Antibody substitutions against a Clostridiaceae GIY-YIG domain protein

How does an antibody grip a surface where greasy side chains, exposed backbone and long positive charges lie side by side? Nonpolar groups favor burial, while polar groups need partners to replace the water they lose. That is the problem posed by this largely helical site on a GIY-YIG domain-containing protein from Clostridiaceae. All structures and binding effects here are model predictions, and experiments might show otherwise.

Target sequence: MDKKLSRKEMIAQYKEAKLDMGVYRIKNVKTGKYLLGSTTDIKNIYNKFEFGAQTSTPGVFPRKLAADITEYGFDNFSIEVLELLDVKPEMTKSEIDEELKLLEDIWRDKLGKGNEY

Starting antibody Fv: VH: EVQLQESGPSLVKPSQTLSLTCSVTGDFMFMVEWSWIRKFPGNKLEYMGYIDDSGSTHYHPSLKSRISITRDTSKNQHYLQLSSVTTEDTATYYCANYLGEYWGEGTLVTVSA VL: DIVLTQSPATLSVTPGDSVSLSCRASQSVDSYLHWYQQKSHESPRLLIKYAKTLASGIPSRFSGSGSGTDFTLSINSVETEDFGMYFCQQSYTDSDTFGGGTKLEIK

Co-folded model of the target and the binder:
Amino acid sequence: MDKKLSRKEMIAQYKEAKLDMGVYRIKNVKTGKYLLGSTTDIKNIYNKFEFGAQTSTPGVFPRKLAADITEYGFDNFSIEVLELLDVKPEMTKSEIDEELKLLEDIWRDKLGKGNEY
Amino acid sequence: EVQLQESGPSLVKPSQTLSLTCSVTGDFMFMVEWSWIRKFPGNKLEYMGYIDDSGSTHYHPSLKSRISITRDTSKNQHYLQLSSVTTEDTATYYCANYLGEYWGEGTLVTVSA
Amino acid sequence: DIVLTQSPATLSVTPGDSVSLSCRASQSVDSYLHWYQQKSHESPRLLIKYAKTLASGIPSRFSGSGSGTDFTLSINSVETEDFGMYFCQQSYTDSDTFGGGTKLEIK
Repeated sequence: MDKKLSRKEMIAQYKEAKLDMGVYRIKNVKTGKYLLGSTTDIKNIYNKFEFGAQTSTPGVFPRKLAADITEYGFDNFSIEVLELLDVKPEMTKSEIDEELKLLEDIWRDKLGKGNEY
Repeated sequence: EVQLQESGPSLVKPSQTLSLTCSVTGDFMFMVEWSWIRKFPGNKLEYMGYIDDSGSTHYHPSLKSRISITRDTSKNQHYLQLSSVTTEDTATYYCANYLGEYWGEGTLVTVSA
Repeated sequence: DIVLTQSPATLSVTPGDSVSLSCRASQSVDSYLHWYQQKSHESPRLLIKYAKTLASGIPSRFSGSGSGTDFTLSINSVETEDFGMYFCQQSYTDSDTFGGGTKLEIK
């Protein structure tokens, strides 16, 4: 494996440990295709990816992504945080979920349809 | 490690509803799809349906009127209900993840008067 | 629904023989075709995913080929532990289906 990629991965894990909620994508670096999503727990997305890679289990992800992970390997995918949700103290769980979905849809429109899984 | 175990009654009478539970332990919180599959006498498999991480369900068309797959994420359990059973629903029932990387041990359900 | 037709229904062989099992789809499933083995009193075991990719822990004597509608599972030099049922499954649509199975038995 590329040692620069391993050090970059460690730095990314440190940075992602400070992130809370938001919109992310999992991108095939060879093709540019991606899965767009939102989450209340950015750290959990990284943990899920690491689990899949360590156990060779693409099925931790939806079918359309799992197929490409099987073909290209986990090493050819990256996780990108696109935007953090500005969470206000009075927001309920339901309001947070609604805001995350709205933010995800805004990013889907911004990025266009051509490369989304 | 992920482990799946099916549970429920082994005998169900015709016209009743078959209800099964799949209990998942281990690193299951990262799995997104859970399926129900059954094996008939005579070694035939049928993919019954699945529930994805959004809670959406997808059923075999021949079962659509009788099947319900649900989940309780707080208990790490997925459920199968099959209504109006007949003797032709006698089978071994399995739960599994997408691609069958993990399977339960299966539970035989006999439908008999 | 996509119908998967497996042939032959039964294949009788001697250990050491090489065999091919066929799965034909009623319409294209691209490469979303998977192969499973099931021995008596066991749960199914994934052998091949996405037509050609060997699943983790599966011996290299197993291989898969094909795309679209015609798929083949090959076993090079059958071993006594390989006897049992073999199923193909498609996941191209949200209505996954299995083939009818091929029984691999000792001659």

Numbering runs sequentially along each chain. Binder residues carry VH or VL, and unprefixed residues belong to the target. At the start, VH CDR-H1 covers the nonpolar F51 and V60, both chains surround R63, and VL lies against A66, A67 and T70. Each mutant is built on the incumbent, the best design so far, and compared with it.

1. Q: VH M31 rests against F51, T57 and V60, and VH Y98 against R63. Does predicted binding rise with VH M31→F/VH Y98→D? A: No, it falls steeply. The model cannot place this mutant on the target with confidence. A rigid ring may not fit where methionine bends, or aspartate may be a poor substitute for a broad aromatic surface beside arginine. The pair does not tell us which.

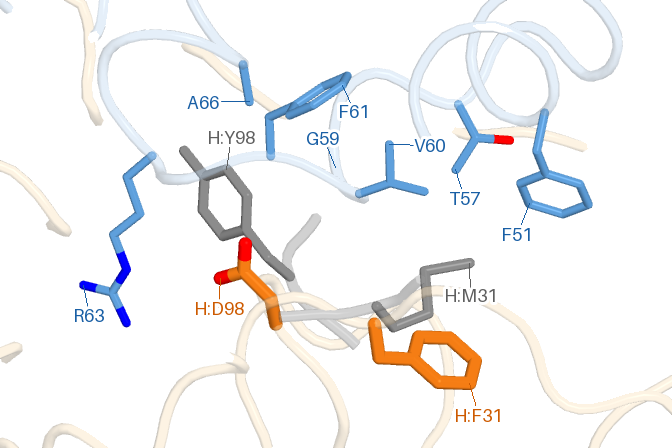
VH M31→F/VH Y98→D near F51, V60 and R63, with old side chains gray, new ones orange and target residues blue. Throughout, dashed lines are the polar contacts of just the one model drawn; the text follows the consensus of the predictions, so the two can differ.

2. Q: VH F30 lies against N47, K48, F51 and V60, while VL S91 only grazes R63. Does VH F30→Y/VL S91→R at least match the incumbent? A: No, it is predicted to fall far short. No reliable pose emerges. An arginine placed beside R63 could bring both crowding and repulsion, though the added hydroxyl at VH 30 may also cost something.

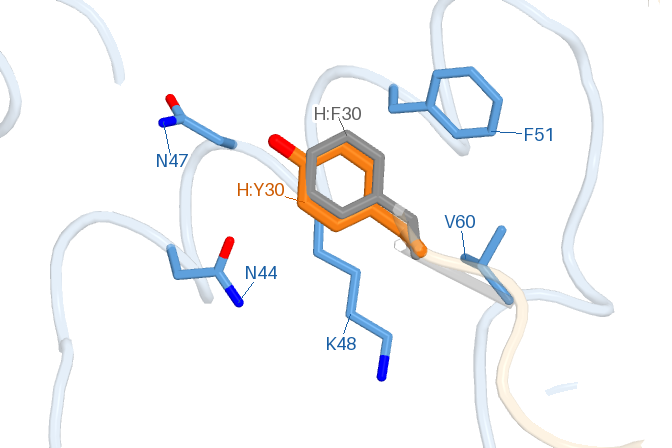
VH F30→Y with target N44, N47, K48, F51 and V60.

3. Q: VH Y50 contacts R63, and VH E101 contacts T57. Does the antibody bind better with VH Y50→D/VH E101→Q? A: No, the prediction is much worse. With the placement uncertain, we cannot separate the loss of a ring from the loss of a charge. Still, putting an acid near R63 evidently guarantees nothing.

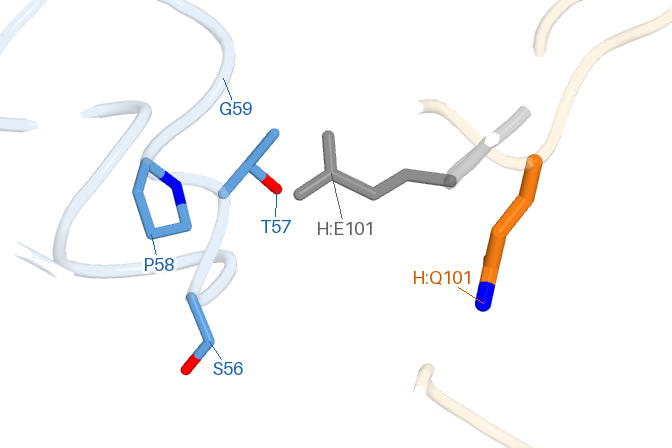
VH E101→Q beside target S56, T57, P58 and G59.

4. Q: VH E33 forms a salt bridge with R63, and VL T53 touches T70. Weaker or stronger with VH E33→D/VL T53→Y? A: Stronger, in the model, so this becomes the incumbent. VL Y53 reaches both T70 and E71, while the shorter VH D33 only brushes R63. Elsewhere, VH V2 meets F51, VH L99 meets G59, and VH M31 leaves F51. The tyrosine's wider coverage of the helix is a plausible benefit, but neither substitution is tested alone.

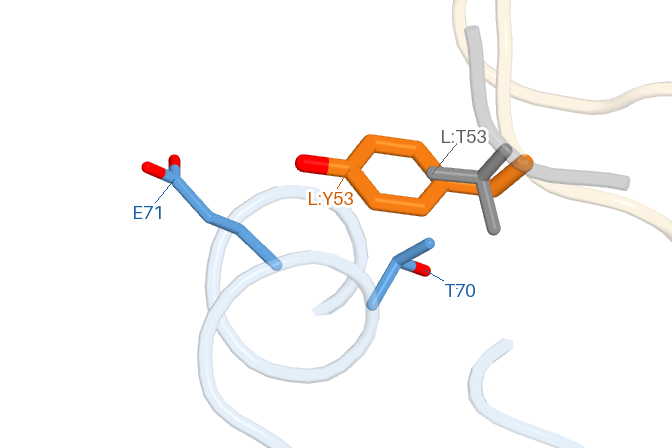
VL T53→Y beside target T70 and E71.

5. Q: VH M31 now makes only glancing contact with V60. Does the VH M31→V mutant hold on as well? A: No, it is predicted to hold less well. VH V31 has no lasting contact with the target. Valine branches close to the backbone, which may restrict the loop without offering anything in return.

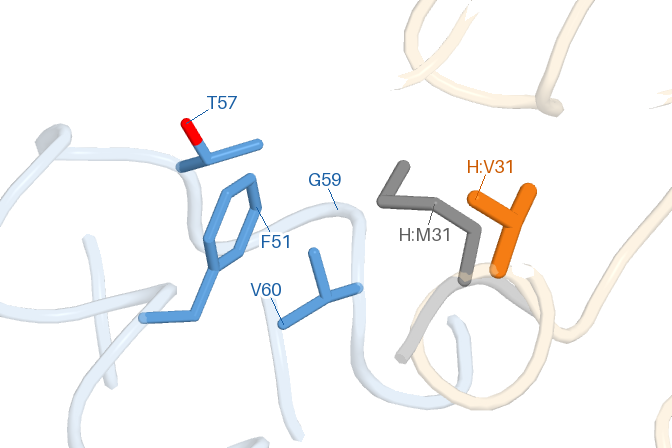
VH M31→V with target F51, T57, G59 and V60.

6. Q: In the incumbent, VH F30 touches N44, N47, K48 and F51, and VH L99 lies over G59. Should we expect VH F30→Y/VH L99→I to leave binding intact or change it? A: Expect a change for the worse. VH Y30 keeps most of its neighbors but trades N44 for V60, and VH I99 no longer stays on the target. Isoleucine is the same size as leucine, so shape may matter here, although the tyrosine could share the blame.

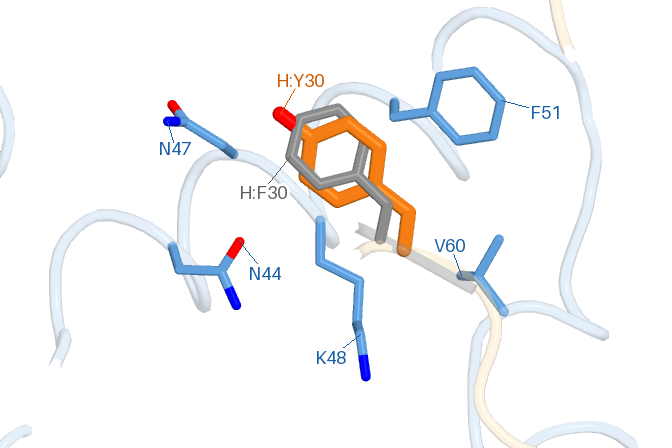
VH F30→Y among target N44, N47, K48, F51 and V60.

7. Q: Take VH L99 alone, in CDR-H3 against G59. Does predicted binding rise with VH L99→V? A: No, it falls. VH V99 loses steady contact, and the hydrogen bond from VH E101 to the G59 backbone also goes. Glycine has no side chain to meet a partner halfway. Leucine, branching farther out than valine or isoleucine, probably fits against it better and helps seat the loop.

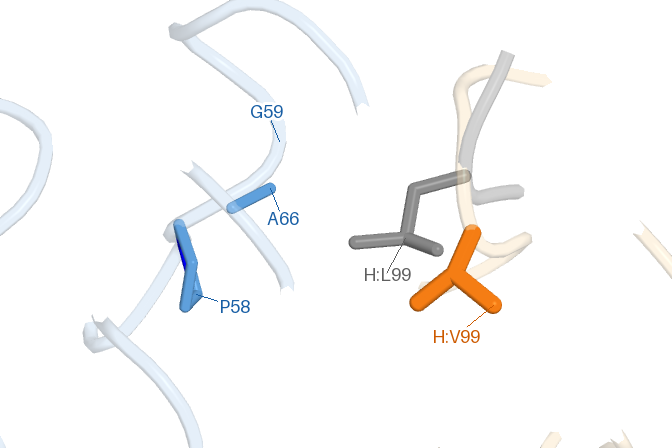
VH L99→V near target P58, G59 and A66.

8. Q: VL Y32 sits against A67, and VL S91 is at the fringe of R63. Can VL Y32→W/VL S91→W equal the incumbent? A: No, it misses by a wide margin in the prediction. The model finds no convincing complex. Tryptophan can stack well with arginine, but these bulky rings together may need more room than the site offers.

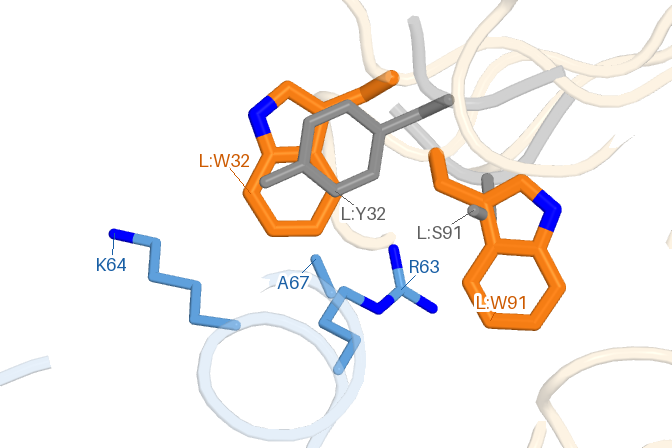
VL Y32→W/VL S91→W near target R63, K64 and A67.

9. Q: VH E101 touches T57 and hydrogen bonds to the backbone of G59. Is binding better with VH E101→F? A: No, it is computed to be much worse. The pose becomes unreliable. Phenylalanine cannot accept a backbone hydrogen bond, and its ring may crowd this stretch of the target. The earlier glutamine mutant also fared badly, though it carried another substitution.

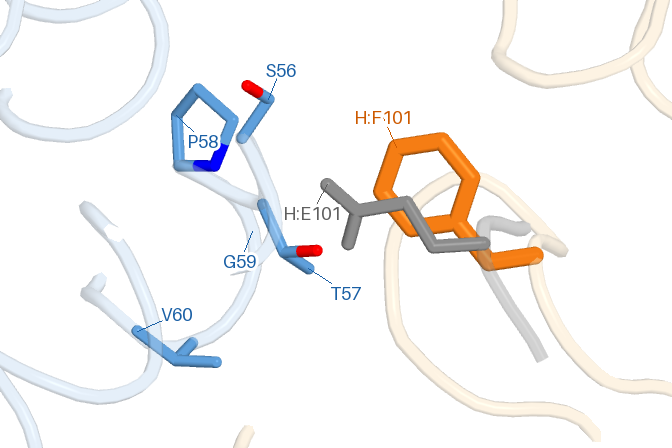
VH E101→F beside the target stretch from S56 to V60.

10. Q: VL S91, in CDR-L3, makes only slight contact with R63. Weaker or stronger with VL S91→V alone? A: Much weaker, by prediction. Even this modest substitution leaves no trustworthy pose, which so faint a contact does not explain. Serine's small size or its hydroxyl may support the loop, and either would fit the arginine and tryptophan results.

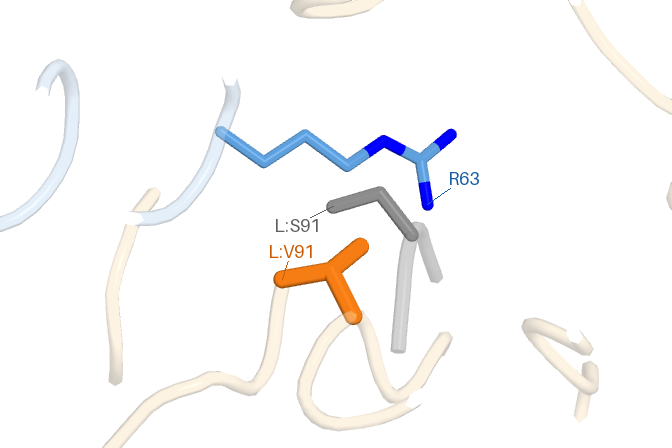
VL S91→V beside target R63.

11. Q: VH Y102 lies against F51 and T57, and VL Y53 against T70 and E71. Does VH Y102→A/VL Y53→L hold the target as well as before? A: No, its predicted hold is far poorer. The model cannot settle on a placement. Removing rings from separate parts of the interface probably sacrifices useful packing, but their individual shares are unknown.

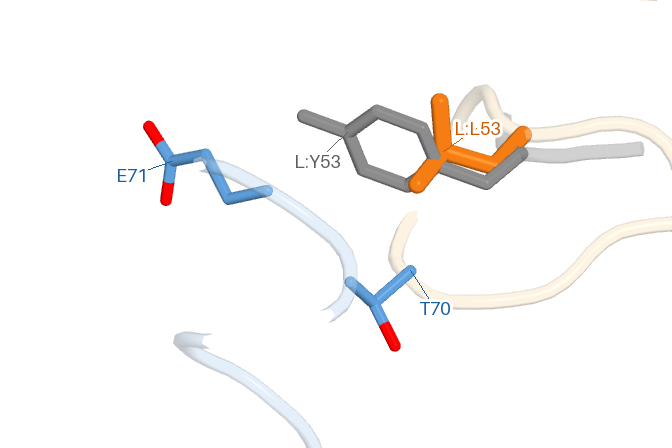
VL Y53→L beside target T70 and E71.

12. Q: VH L99 covers G59, and VL S91 skirts R63. Should we expect VH L99→E/VL S91→D to preserve binding or alter it? A: Expect it to alter greatly, for the worse. No dependable pose is found. Burying a carboxylate is costly unless a partner is well placed, and both positions have already been sensitive to milder substitutions.

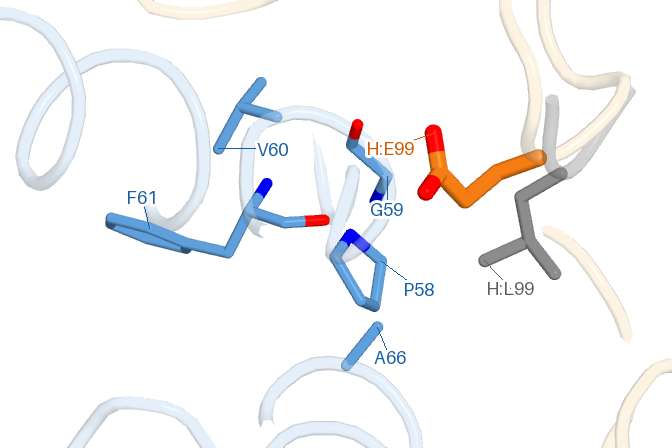
VH L99→E on superimposed designs, with target P58, G59, V60, F61 and A66.

13. Q: Return to VH M31, in CDR-H1, and its faint contact with V60. Does predicted binding rise with VH M31→N? A: Yes, it rises sharply, giving a new incumbent. VH N31 makes a backbone hydrogen bond to K48. Asparagine is small, polar and tolerant of unusual backbone angles, so it may allow a loop shape that methionine and valine disfavor. This substitution comes alone and earns the credit, though the mechanism is an inference.

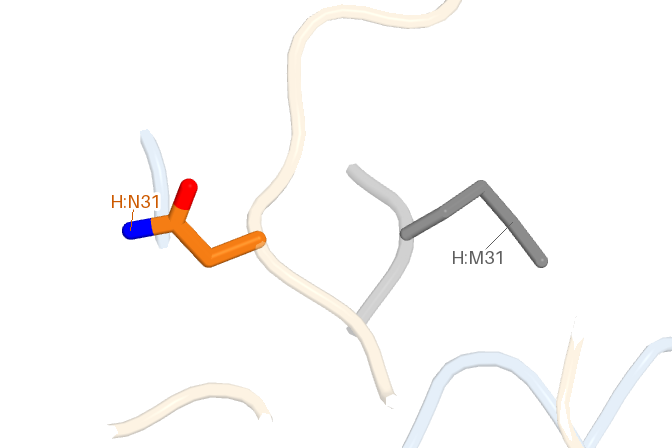
VH M31→N on superimposed designs, with no target residue close enough to be drawn.

14. Q: VH D53 forms a salt bridge with K48, and VL D96 forms one with R63. Does VH D53→E/VL D96→Y reach the incumbent's standard? A: Yes, it is predicted to surpass it, and it takes over. The longer VH E53 keeps the K48 bridge and also reaches P62. VL Y96 and VL Y32 now lie against R63, which gains backbone hydrogen bonds with VL S91 and VL Y92. In exchange, R63 loses its links to VH Y47 and VH D33, the latter a salt bridge in the preceding design, and VH F30 leaves N44. Rings and backbone oxygens may suit this arginine better than the earlier acids, but VH E53 could also supply the gain.

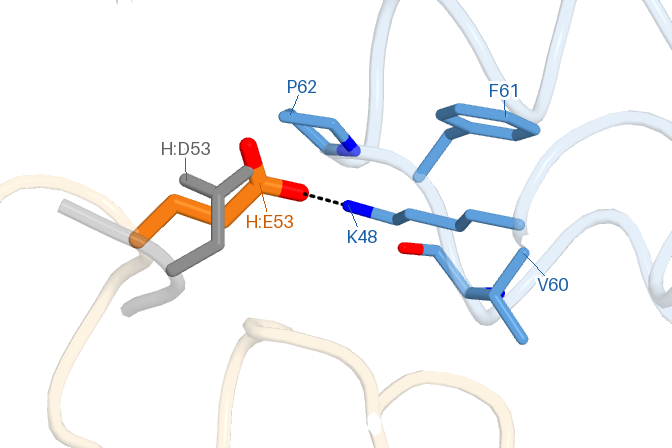
VH D53→E with target K48, V60, F61 and P62.

15. Q: VH N31 has its backbone hydrogen bond to K48, and VH L99 still covers G59. Is binding better with VH N31→R/VH L99→T? A: No, it is modelled as far worse. Both of those contacts survive, and VH Y98 even gains contacts with G59 and F61. However, VH N97 and VH E101 lose their hydrogen bonds to G59, and VH E53 leaves P62. Threonine branches early, like valine, and may unseat CDR-H3. Arginine also brings positive charge toward K48, so the cause remains open.

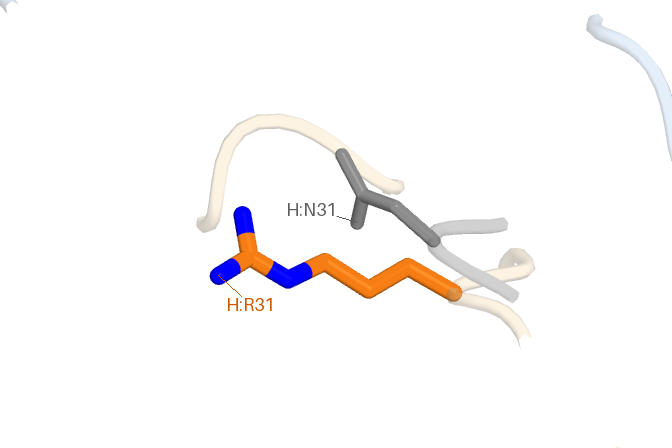
VH N31→R, with no target residue near enough to appear.

16. Q: VH N31 bonds to K48, and VL Y96 rests against R63. Weaker or stronger with VH N31→Y/VL Y96→D? A: Far weaker, the model says. VH Y31 merely brushes K48 and V60. R63 regains its salt bridges with VL D96 and VH D33 and its hydrogen bond with VH Y47, but the hydrogen bonds from VH M29 to N44 and from VH N97 to G59 disappear. The restored charge pairs apparently cannot offset the losses, which may stem from either substitution.

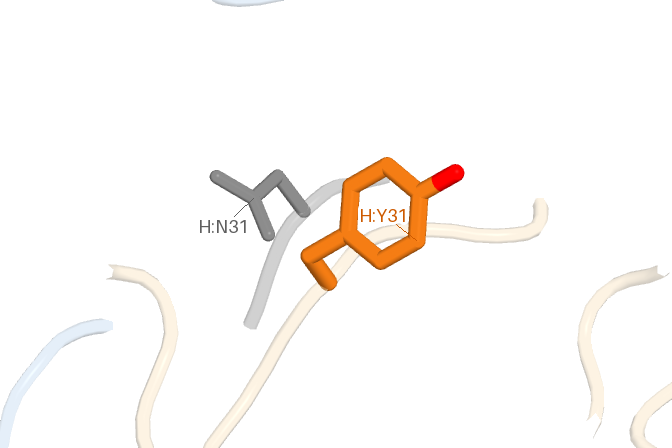
VH N31→Y, with no target residue within drawing range.

The best design is mutant 14, which carries VH M31→N/VH E33→D/VH D53→E/VL T53→Y/VL D96→Y. It is predicted to bind far better than the starting antibody, and its interface is modelled with confidence.

Final sequence: VH: EVQLQESGPSLVKPSQTLSLTCSVTGDFMFNVDWSWIRKFPGNKLEYMGYIDESGSTHYHPSLKSRISITRDTSKNQHYLQLSSVTTEDTATYYCANYLGEYWGEGTLVTVSA VL: DIVLTQSPATLSVTPGDSVSLSCRASQSVDSYLHWYQQKSHESPRLLIKYAKYLASGIPSRFSGSGSGTDFTLSINSVETEDFGMYFCQQSYTDSYTFGGGTKLEIK

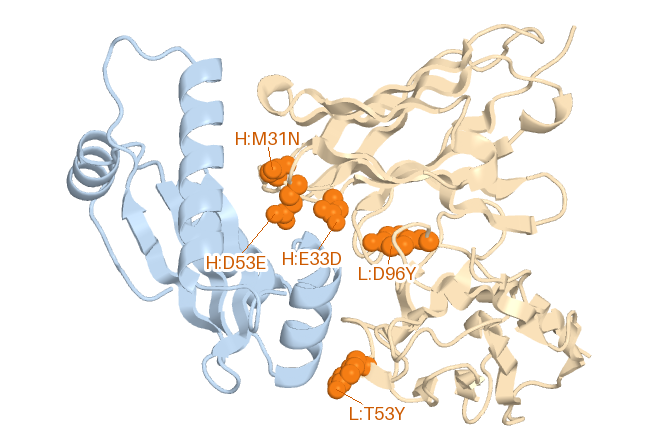
The whole final complex, with the target pale blue, the binder pale orange and side chains that differ from the start as orange spheres.

So what does this target want? Around F51, the predictions favor aromatic cover from VH F28, VH F30 and VH Y102. Toward K48, they favor a small polar asparagine at VH 31, the clearest single gain, with an acid at VH 53. At G59, they favor leucine at VH 99 and hydrogen bonds to the target backbone from VH N97 and VH E101.

R63 is best served, in these models, by tyrosines at VH 50, VH 98, VL 32 and VL 96, together with the CDR-L3 backbone and a salt bridge from VL D94. The helix from A66 to E71 takes tyrosines at VL 50 and VL 53. Many of these preferences rest on paired substitutions or on contacts never varied.

The predictions argue against replacing VL S91, putting early-branching side chains at VH 31 or VH 99, placing a ring at VH 101, or trading the tyrosines around R63 for acids simply because arginine is positive.